This site on a zinc ribbon domain-containing protein from Raoultibacter timonensis poses a mixed chemical problem. Its helices and loops present methionines, tryptophans and branched hydrocarbon side chains close to acidic and hydroxyl groups. A binder has to cover the greasy surface without stranding the polar groups, which give up water when buried.

Target sequence: MTDLIMCQSCGMPLTDESRGTEADGSPSADYCSFCYQNGSFTQDLTMHEMLEINLQYIDQWNESIDTPMTVDEARAMLETVMPTWKRWQS

The starting antibody Fv: VH: DVQLVESGGGLVQPGGSRKLSCSASGFPVSKAEMHWVRQAPEKGLEWVAYIAFGSDRSYYADTVKGRFTISRDDPKNTLFLQMTSLRSEDTAMYYCVRVLYISFFITDAFWGQGTTLTVSS VL: DIVMTQATSSVPVTPGESVSISCRSSKSLENSFGLNSLYWFLQRPGQSPQLLIYRASNRASGVPDRFSGSGSGTAFTLTISRLEAEDVGVYYCMQAKNGPWTFGAGTKLELK

The two are predicted to dock like this:
Amino acid sequence: MTDLIMCQSCGMPLTDESRGTEADGSPSADYCSFCYQNGSFTQDLTMHEMLEINLQYIDQWNESIDTPMTVDEARAMLETVMPTWKRWQS
Amino acid sequence: DVQLVESGGGLVQPGGSRKLSCSASGFPVSKAEMHWVRQAPEKGLEWVAYIAFGSDRSYYADTVKGRFTISRDDPKNTLFLQMTSLRSEDTAMYYCVRVLYISFFITDAFWGQGTTLTVSS
Amino acid sequence: DIVMTQATSSVPVTPGESVSISCRSSKSLENSFGLNSLYWFLQRPGQSPQLLIYRASNRASGVPDRFSGSGSGTAFTLTISRLEAEDVGVYYCMQAKNGPWTFGAGTKLELK
């Protein structure tokens, strides 16, 4: 049984090919390779900066998600959900 | 706890109008994608309408387009379905539904207990 | 609109057995991430629907592990292992890929 898992930094789905790596080279359970490699995050970003990156890619997201969103709608959703992802929990 | 309570159903004559309400608690309705889904007696489920997360943009099933309007009142935390030109085939239990996003993807859905609309002469 | 077909309308069941329910879509539900826009709901007698499975194979919060979903593209299966009496009711599949949701006609599980 495969649960849907999403990168706890940027929100992209985690597949065998998209997973980041821990310091020992093992696949990350929580983060994608864009965000996380060799046990650390690839960029020192705030949550707001990562949110803005997601919005820059809204057209690409809209090609793949069920209900396409406007930028303002996506911003409202991300402001609600991103604080719950592991990277952004204080 | 998330709760959704529909109201406003009852008996209406064909051609009549009715406004259904869905009172929400445990989350702000302004920050949720909300849907109406109906179920005719002893029949399956039929999607009716939705209102987008974070805006008033809405979409309707062809069977109700032009007759039904979905809306919400953010201060009252309430979703509405305004129905006009009612027909017998609109007879159904009406549910409001909140979907939960964890990212750009839906991971859960919460349904109210429903309110029954009967359109009969 | 995408048509969702549940060919079997009713299945008599006995607690303890394993049961599978099929659903087919008129178009592929797979997106560019390889995820499928397919959802399973259970409506128990006298109750509103409850989400069981999202994205074809993922259990919603609080759903027991005896419920599992599988399939991709246009063909999907919900499997209930070690069925319990409380699992009776009507099972609906639903797609959300093309905007408005569409549902299958439902498959009713009834105790023998």

All structures and binding outcomes here are computed predictions, and none comes from an assay. Numbering runs sequentially along each chain rather than following an antibody scheme. Antibody residues are marked VH or VL, and unmarked residues belong to the target. Each variant is built on and compared with the reference, the best design so far.

## Variant 1: VH Y50H and VH F104L

VH Y50, in CDR-H2, rests against T67. VH F104, in CDR-H3, sits in a hydrophobic pocket formed by I58, W61, I65, M69, A74, M77 and L78.

Replacing both gives a poorer predicted binder. The histidine still meets T67, but the leucine no longer reaches I58, A74 or L78, and neighbouring VH S103 loses its hold on G11. An underfilled pocket is a plausible cause, though the two changes cannot be separated.

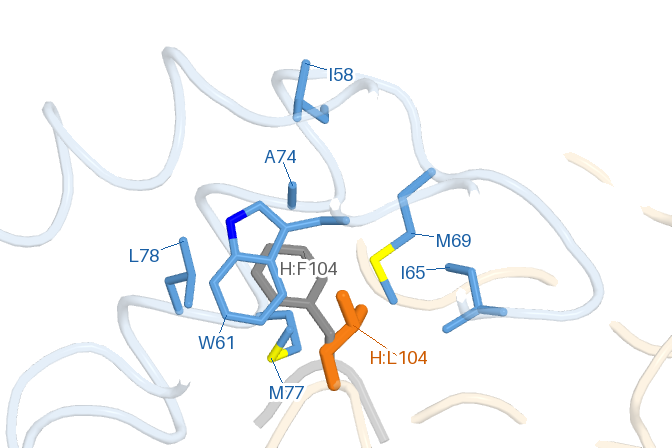
VH F104L among target residues including I58, W61, M77 and L78, with the old side chain gray, the new one orange and the target's residues blue. Each close-up shows one of several predicted models, with close polar atoms joined by dashes; the discussion ignores those that don't recur across predictions.

## Variant 2: VL N58Y

VL N58, in CDR-L2, touches L4 near the target's N-terminus and hydrogen-bonds to its backbone.

With tyrosine here, computed binding goes up, and this variant becomes the reference. The hydrogen bond is gone, but the ring lies against both D3 and L4. Broader coverage of this loop probably outweighs a bond that water could also supply.

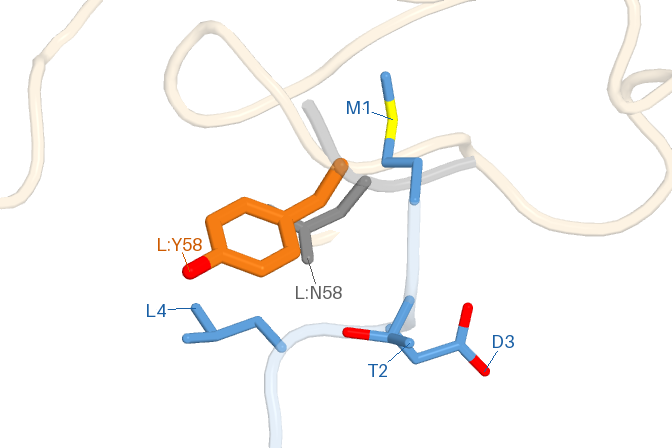
VL N58Y beside target residues M1, T2, D3 and L4.

## Variant 3: VH F104P and VL S32D

Proline replaces the pocket-filling VH F104, while aspartate replaces VL S32, a CDR-L1 residue that hydrogen-bonds to S64.

The pair is predicted to bind far worse and is dropped. The complex cannot be modelled reliably, so there are no new contacts to read. Proline removes the ring and constrains the backbone, and aspartate adds charge near an acidic target loop; either could be responsible.

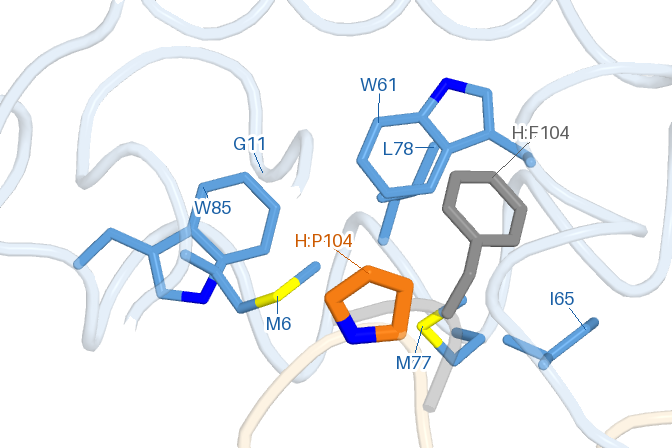
VH F104P with target residues including W61, I65, M77 and L78.

## Variant 4: VH F104I

This change trades the ring of VH F104, which spans the pocket from I58 to L78, for a branched hydrocarbon.

Computed binding falls steeply. Isoleucine reaches only W61 and I65, and nearby VH I102 loses its contact with M6 and its backbone hydrogen bond to W85. Hydrophobicity alone seems insufficient: the pocket probably needs the reach and flat shape of a ring, which may also hold the rest of CDR-H3 in place.

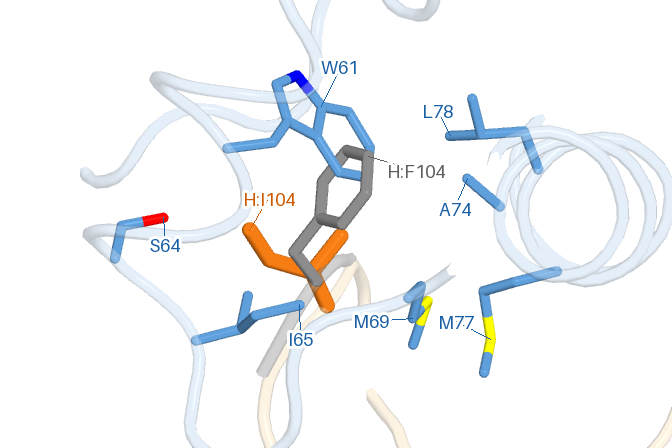
VH F104I with target residues including W61, I65, M69 and M77.

## Variant 5: VH Y50Q and VL S57L

VH Y50 leans on T67, and VL S57, in CDR-L2, only grazes M1.

The doubly changed antibody is a better predicted binder, and both changes enter the reference. The glutamine merely brushes T67, and the leucine is as marginal at M1 as the serine was. These contacts do not explain the gain, and neither change can be credited alone.

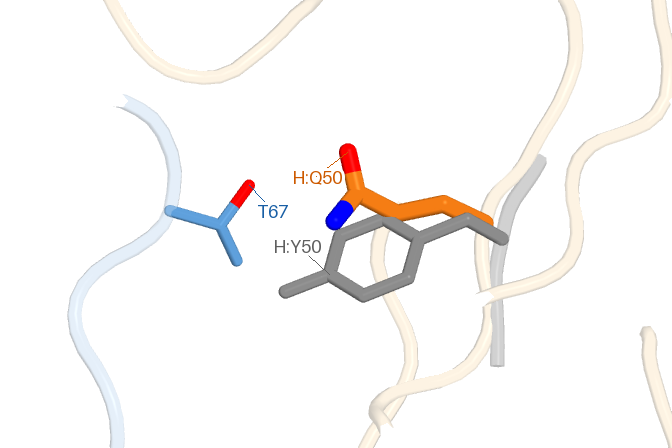
VH Y50Q next to target residue T67.

## Variant 6: VH K31R and VL Y58R

VH K31, in CDR-H1, has only a glancing contact with T80. VL Y58 covers T2, D3 and L4 in the current reference.

Two arginines here are expected to hurt greatly, and neither is kept. VH R31 does gain a salt bridge to E79 and hydrogen bonds to T80 and the A76 backbone. However, VL R58 shifts to I5, while VL L35 and VL Y54 both lose L4. The likely lesson is that exposed polar bonds cannot repay lost packing around L4, although the changes are not isolated.

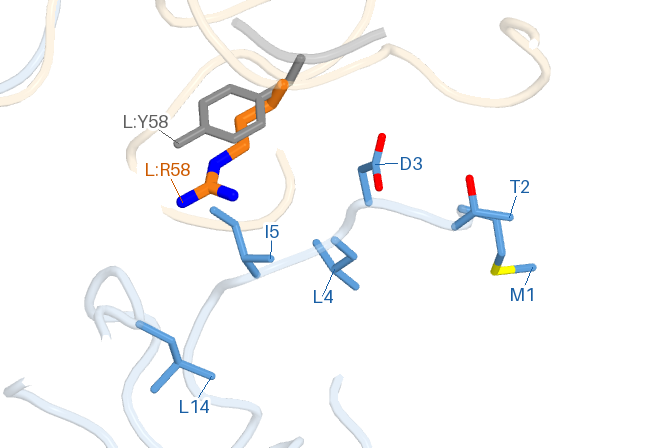
VL Y58R near target residues T2, D3, L4 and I5.

## Variant 7: VL R59L

VL R59, in CDR-L2, lies against M1 at the very tip of the target chain.

Leucine leaves computed binding about level, so the arginine stays. The new side chain also touches M1. A chain end is often mobile, which may be why it shows little preference between charged and greasy partners.

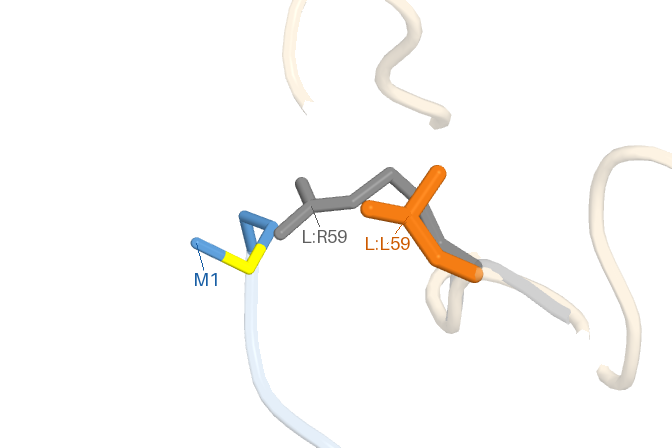
VL R59L beside target residue M1.

## Variant 8: VH S103N

VH S103, in CDR-H3, nestles against M6 and G11 and hydrogen-bonds to the G11 backbone.

Asparagine makes a much poorer predicted binder. It retains those contacts and adds W85, while VH I102 loses M6, so the contacts hardly account for so large a drop. Perhaps the amide fits awkwardly or is costly to bury where a small hydroxyl sat comfortably.

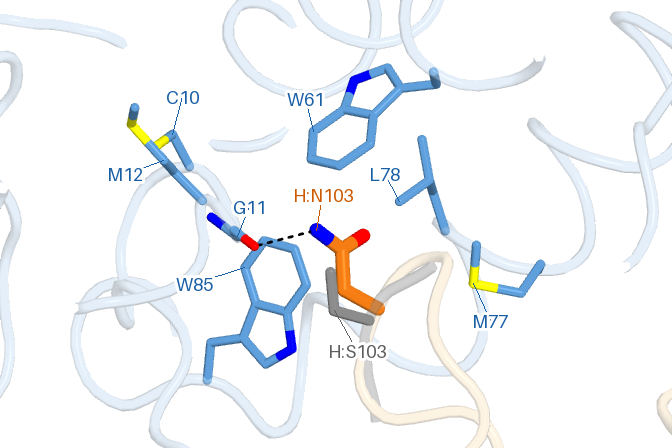
VH S103N with target residues including G11, M12 and W85.

## Variant 9: VL P100Q

VL P100 lies in CDR-L3 and makes no lasting contact with the target.

The glutamine variant is predicted to bind better and becomes the reference. VL Q100 also stays clear of the target, but VH Q50 now hydrogen-bonds to T67, VH Y59 settles against T67, and VH F104 reaches N54. The effect seems indirect: removing proline may let the adjacent loops seat differently.

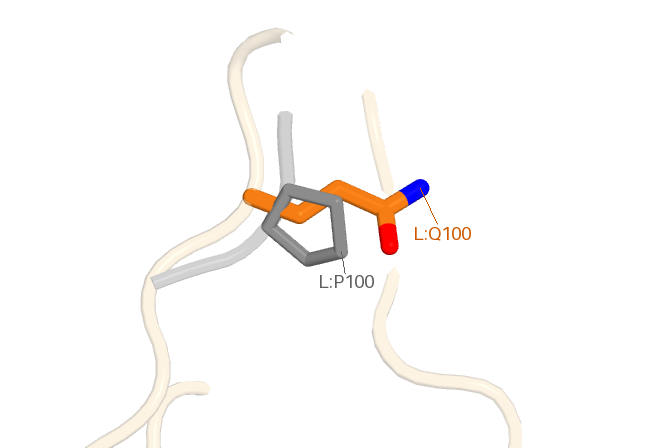
VL P100Q, with no target residue near enough to be drawn.

## Variant 10: VL Y39A

VL Y39, in CDR-L1, hydrogen-bonds to D66, as does VL S37.

Cutting it back to alanine makes little difference to predicted binding, and the tyrosine is retained. The bond disappears, as does the one from VH S103 to G11, while VH I106 gains L4 and M6. That repacking may compensate, and D66 has other partners, including a salt bridge from VL R55.

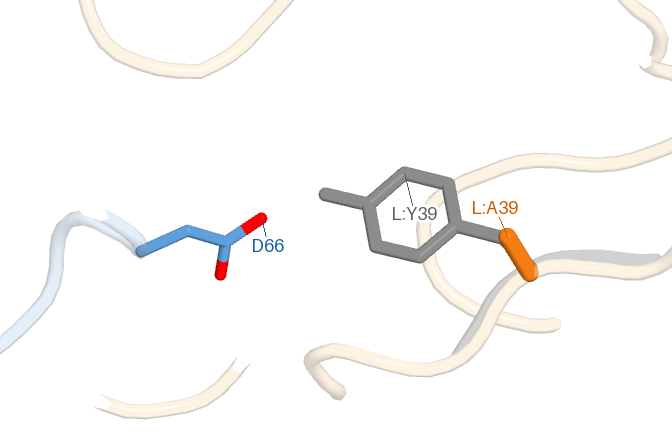
VL Y39A near target residue D66.

## Variant 11: VH F104W

VH F104 now touches N54 as well as the hydrophobic lining of its pocket. Tryptophan is a larger aromatic with a hydrogen-bond donor.

Computed binding holds roughly steady, and the reference stands. The indole bonds to N54 and keeps most of the pocket contacts, though not I58. The pocket appears to accept a bigger ring without rewarding it.

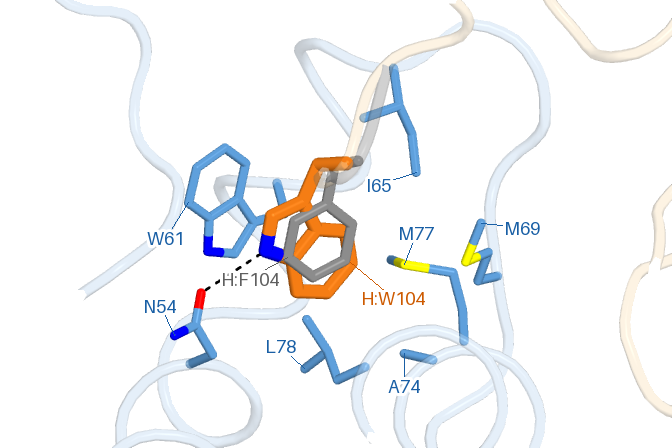
VH F104W among target residues including N54, W61, M77 and L78.

## Variant 12: VH S103F and VL A96I

VH S103 contacts M6 and bonds to the G11 backbone, while VL A96, in CDR-L3, sits against D66.

Enlarging both is expected to hurt, so neither change carries forward. The phenylalanine reaches W61, L78 and W85 but cannot make serine's hydrogen bond, and the isoleucine still meets D66. VH I102 loses its bond to W85, and VH E33 and VH Q50 lose theirs to T67. Added bulk at either position may displace these polar contacts.

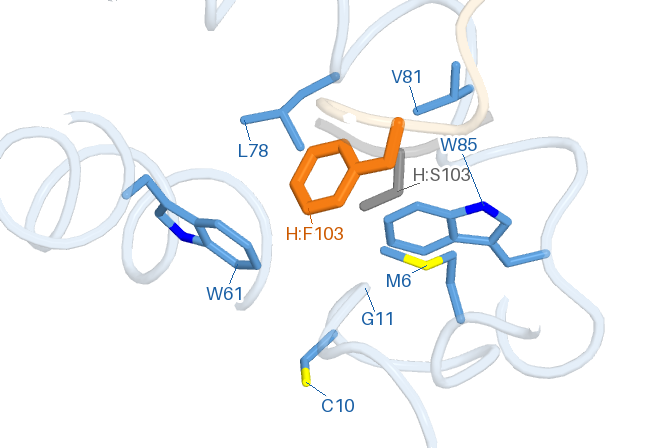
VH S103F with target residues including G11, W61, L78 and W85.

## Variant 13: VL L57N

VL L57, introduced together with VH Q50, has no persistent target contact in the reference.

Asparagine is predicted to bind about equally well and is not adopted. It just skims T2. This peripheral position seems not to need a hydrophobic side chain, which hints, without proving, that the earlier paired gain owes more to VH Y50Q.

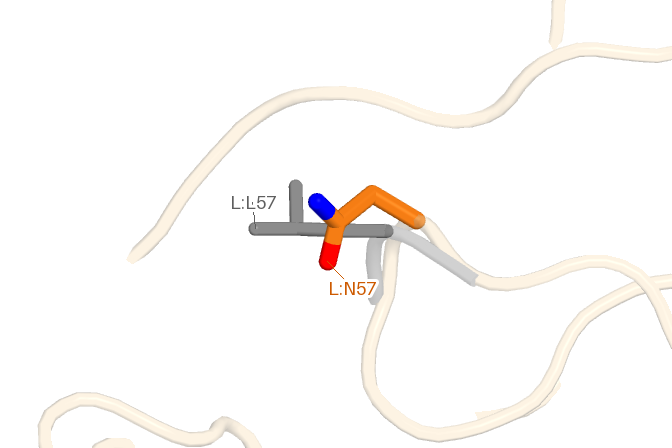
VL L57N, shown without target residues because none lies close enough.

## Variant 14: VL G99T

VL G99, in CDR-L3, makes a main-chain hydrogen bond with the backbone of D66.

Threonine is essentially neutral for computed binding, so glycine remains. The bond survives, although VH E33 loses its link to T67 and VH F104 its contact with N54. A backbone bond can plausibly tolerate a new side chain as long as the loop keeps its shape.

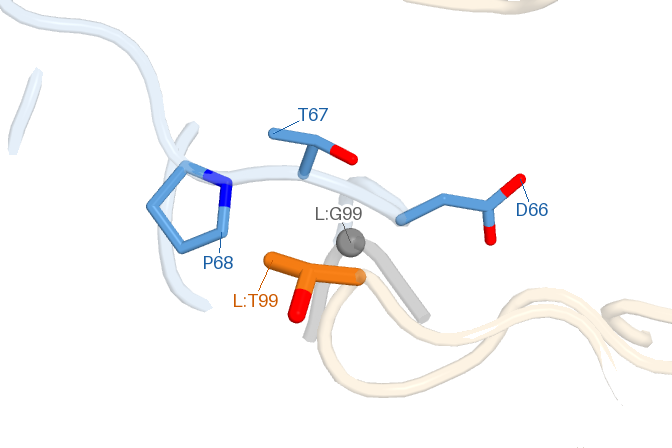
VL G99T beside target residues D66, T67 and P68.

## Variant 15: VH F104Y

Tyrosine adds a hydroxyl to the VH F104 ring, which contacts N54 and the pocket's hydrophobic walls.

The result is a comparable predicted binder, and phenylalanine stays. Tyrosine preserves all the pocket contacts and hydrogen-bonds to N54. That bond may only repay the cost of taking the hydroxyl out of water. As with tryptophan, the ring seems to be what matters.

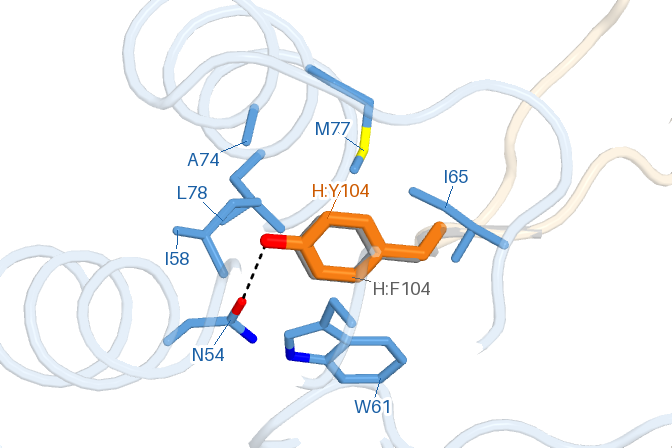
VH F104Y among target residues including N54, I58, W61 and M77.

## Variant 16: VL N98S

VL N98, in CDR-L3, also pairs its backbone with that of D66.

With serine, computed binding hardly moves, and the reference is unchanged. The same main-chain bond forms, suggesting that the asparagine side chain contributes little here.

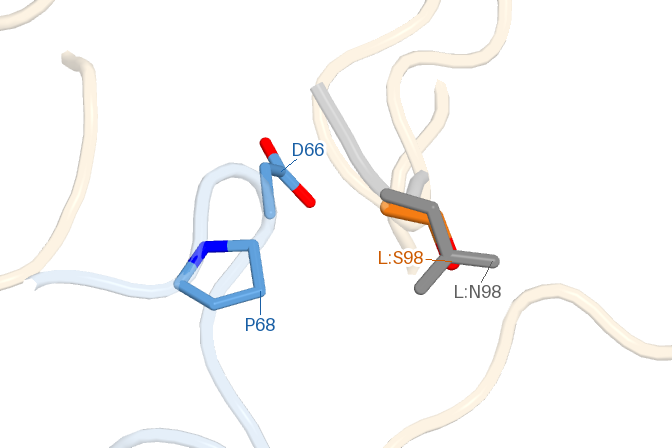
VL N98S near target residues D66 and P68.

## Variant 17: VH F105S

VH F105, in CDR-H3, covers a hydrophobic patch made of M6, P13, W61 and I65.

Computed binding goes down with serine, and the change is discarded. Serine makes only faint contact with L4 and M6. VH F104 also loses N54 and M69, and VL S32 loses its bond to S64. The ring probably both covers its own patch and braces its neighbours.

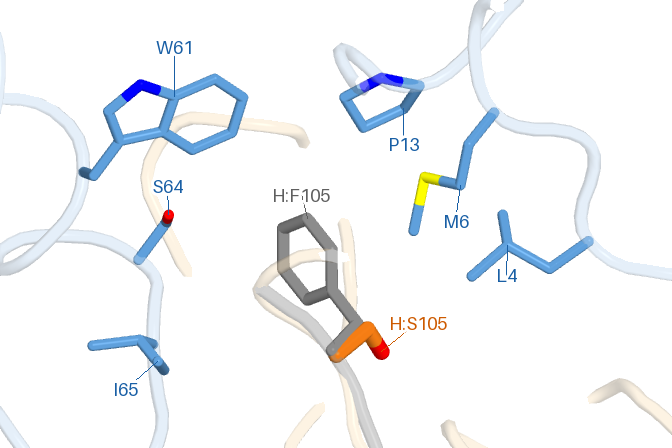
VH F105S with target residues including M6, P13, W61 and I65.

## What this target asks of a binder

The best design overall is variant 9, which carries VH Y50Q with VL S57L, N58Y and P100Q. It is predicted to bind far better than the starting antibody, and its interface is modelled with confidence.

Its sequences: VH: DVQLVESGGGLVQPGGSRKLSCSASGFPVSKAEMHWVRQAPEKGLEWVAQIAFGSDRSYYADTVKGRFTISRDDPKNTLFLQMTSLRSEDTAMYYCVRVLYISFFITDAFWGQGTTLTVSS VL: DIVMTQATSSVPVTPGESVSISCRSSKSLENSFGLNSLYWFLQRPGQSPQLLIYRALYRASGVPDRFSGSGSGTAFTLTISRLEAEDVGVYYCMQAKNGQWTFGAGTKLELK

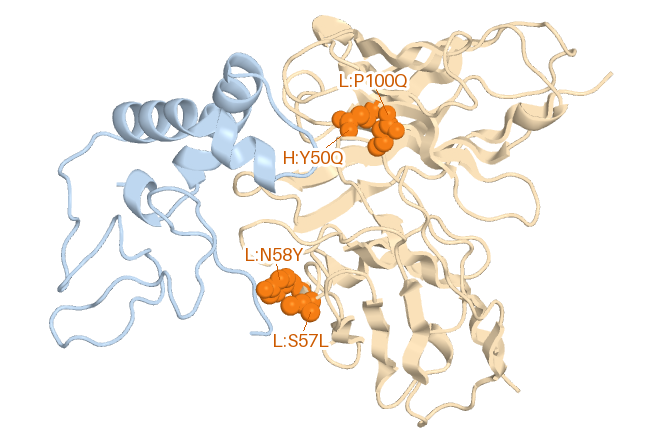
The whole final complex, with the target pale blue, the binder pale orange and the side chains that differ from the start as orange spheres.

The predictions favor an interface built around CDR-H3. VH 104 needs an aromatic ring in the pocket around W61, M77 and L78, with phenylalanine, tyrosine and tryptophan about equal. VH 105 favors phenylalanine over serine against M6, P13, W61 and I65, and VH 103 does best with its small serine bonded to G11.

Around that core, the models favor tyrosine at VL 58 over the target's N-terminal loop and glutamine rather than proline at VL 100. Glutamine at VH 50 bonds to T67 in the final design, though its benefit is never isolated. Salt bridges from VH R57 to E73 and VL R55 to D66 are present at both start and finish but go untested. VL 39, 57, 59, 98 and 99 tolerate the substitutions tried.

The predictions argue against aliphatic residues at VH 104, larger side chains at VH 103, and giving up packing around L4 in exchange for polar bonds at the rim.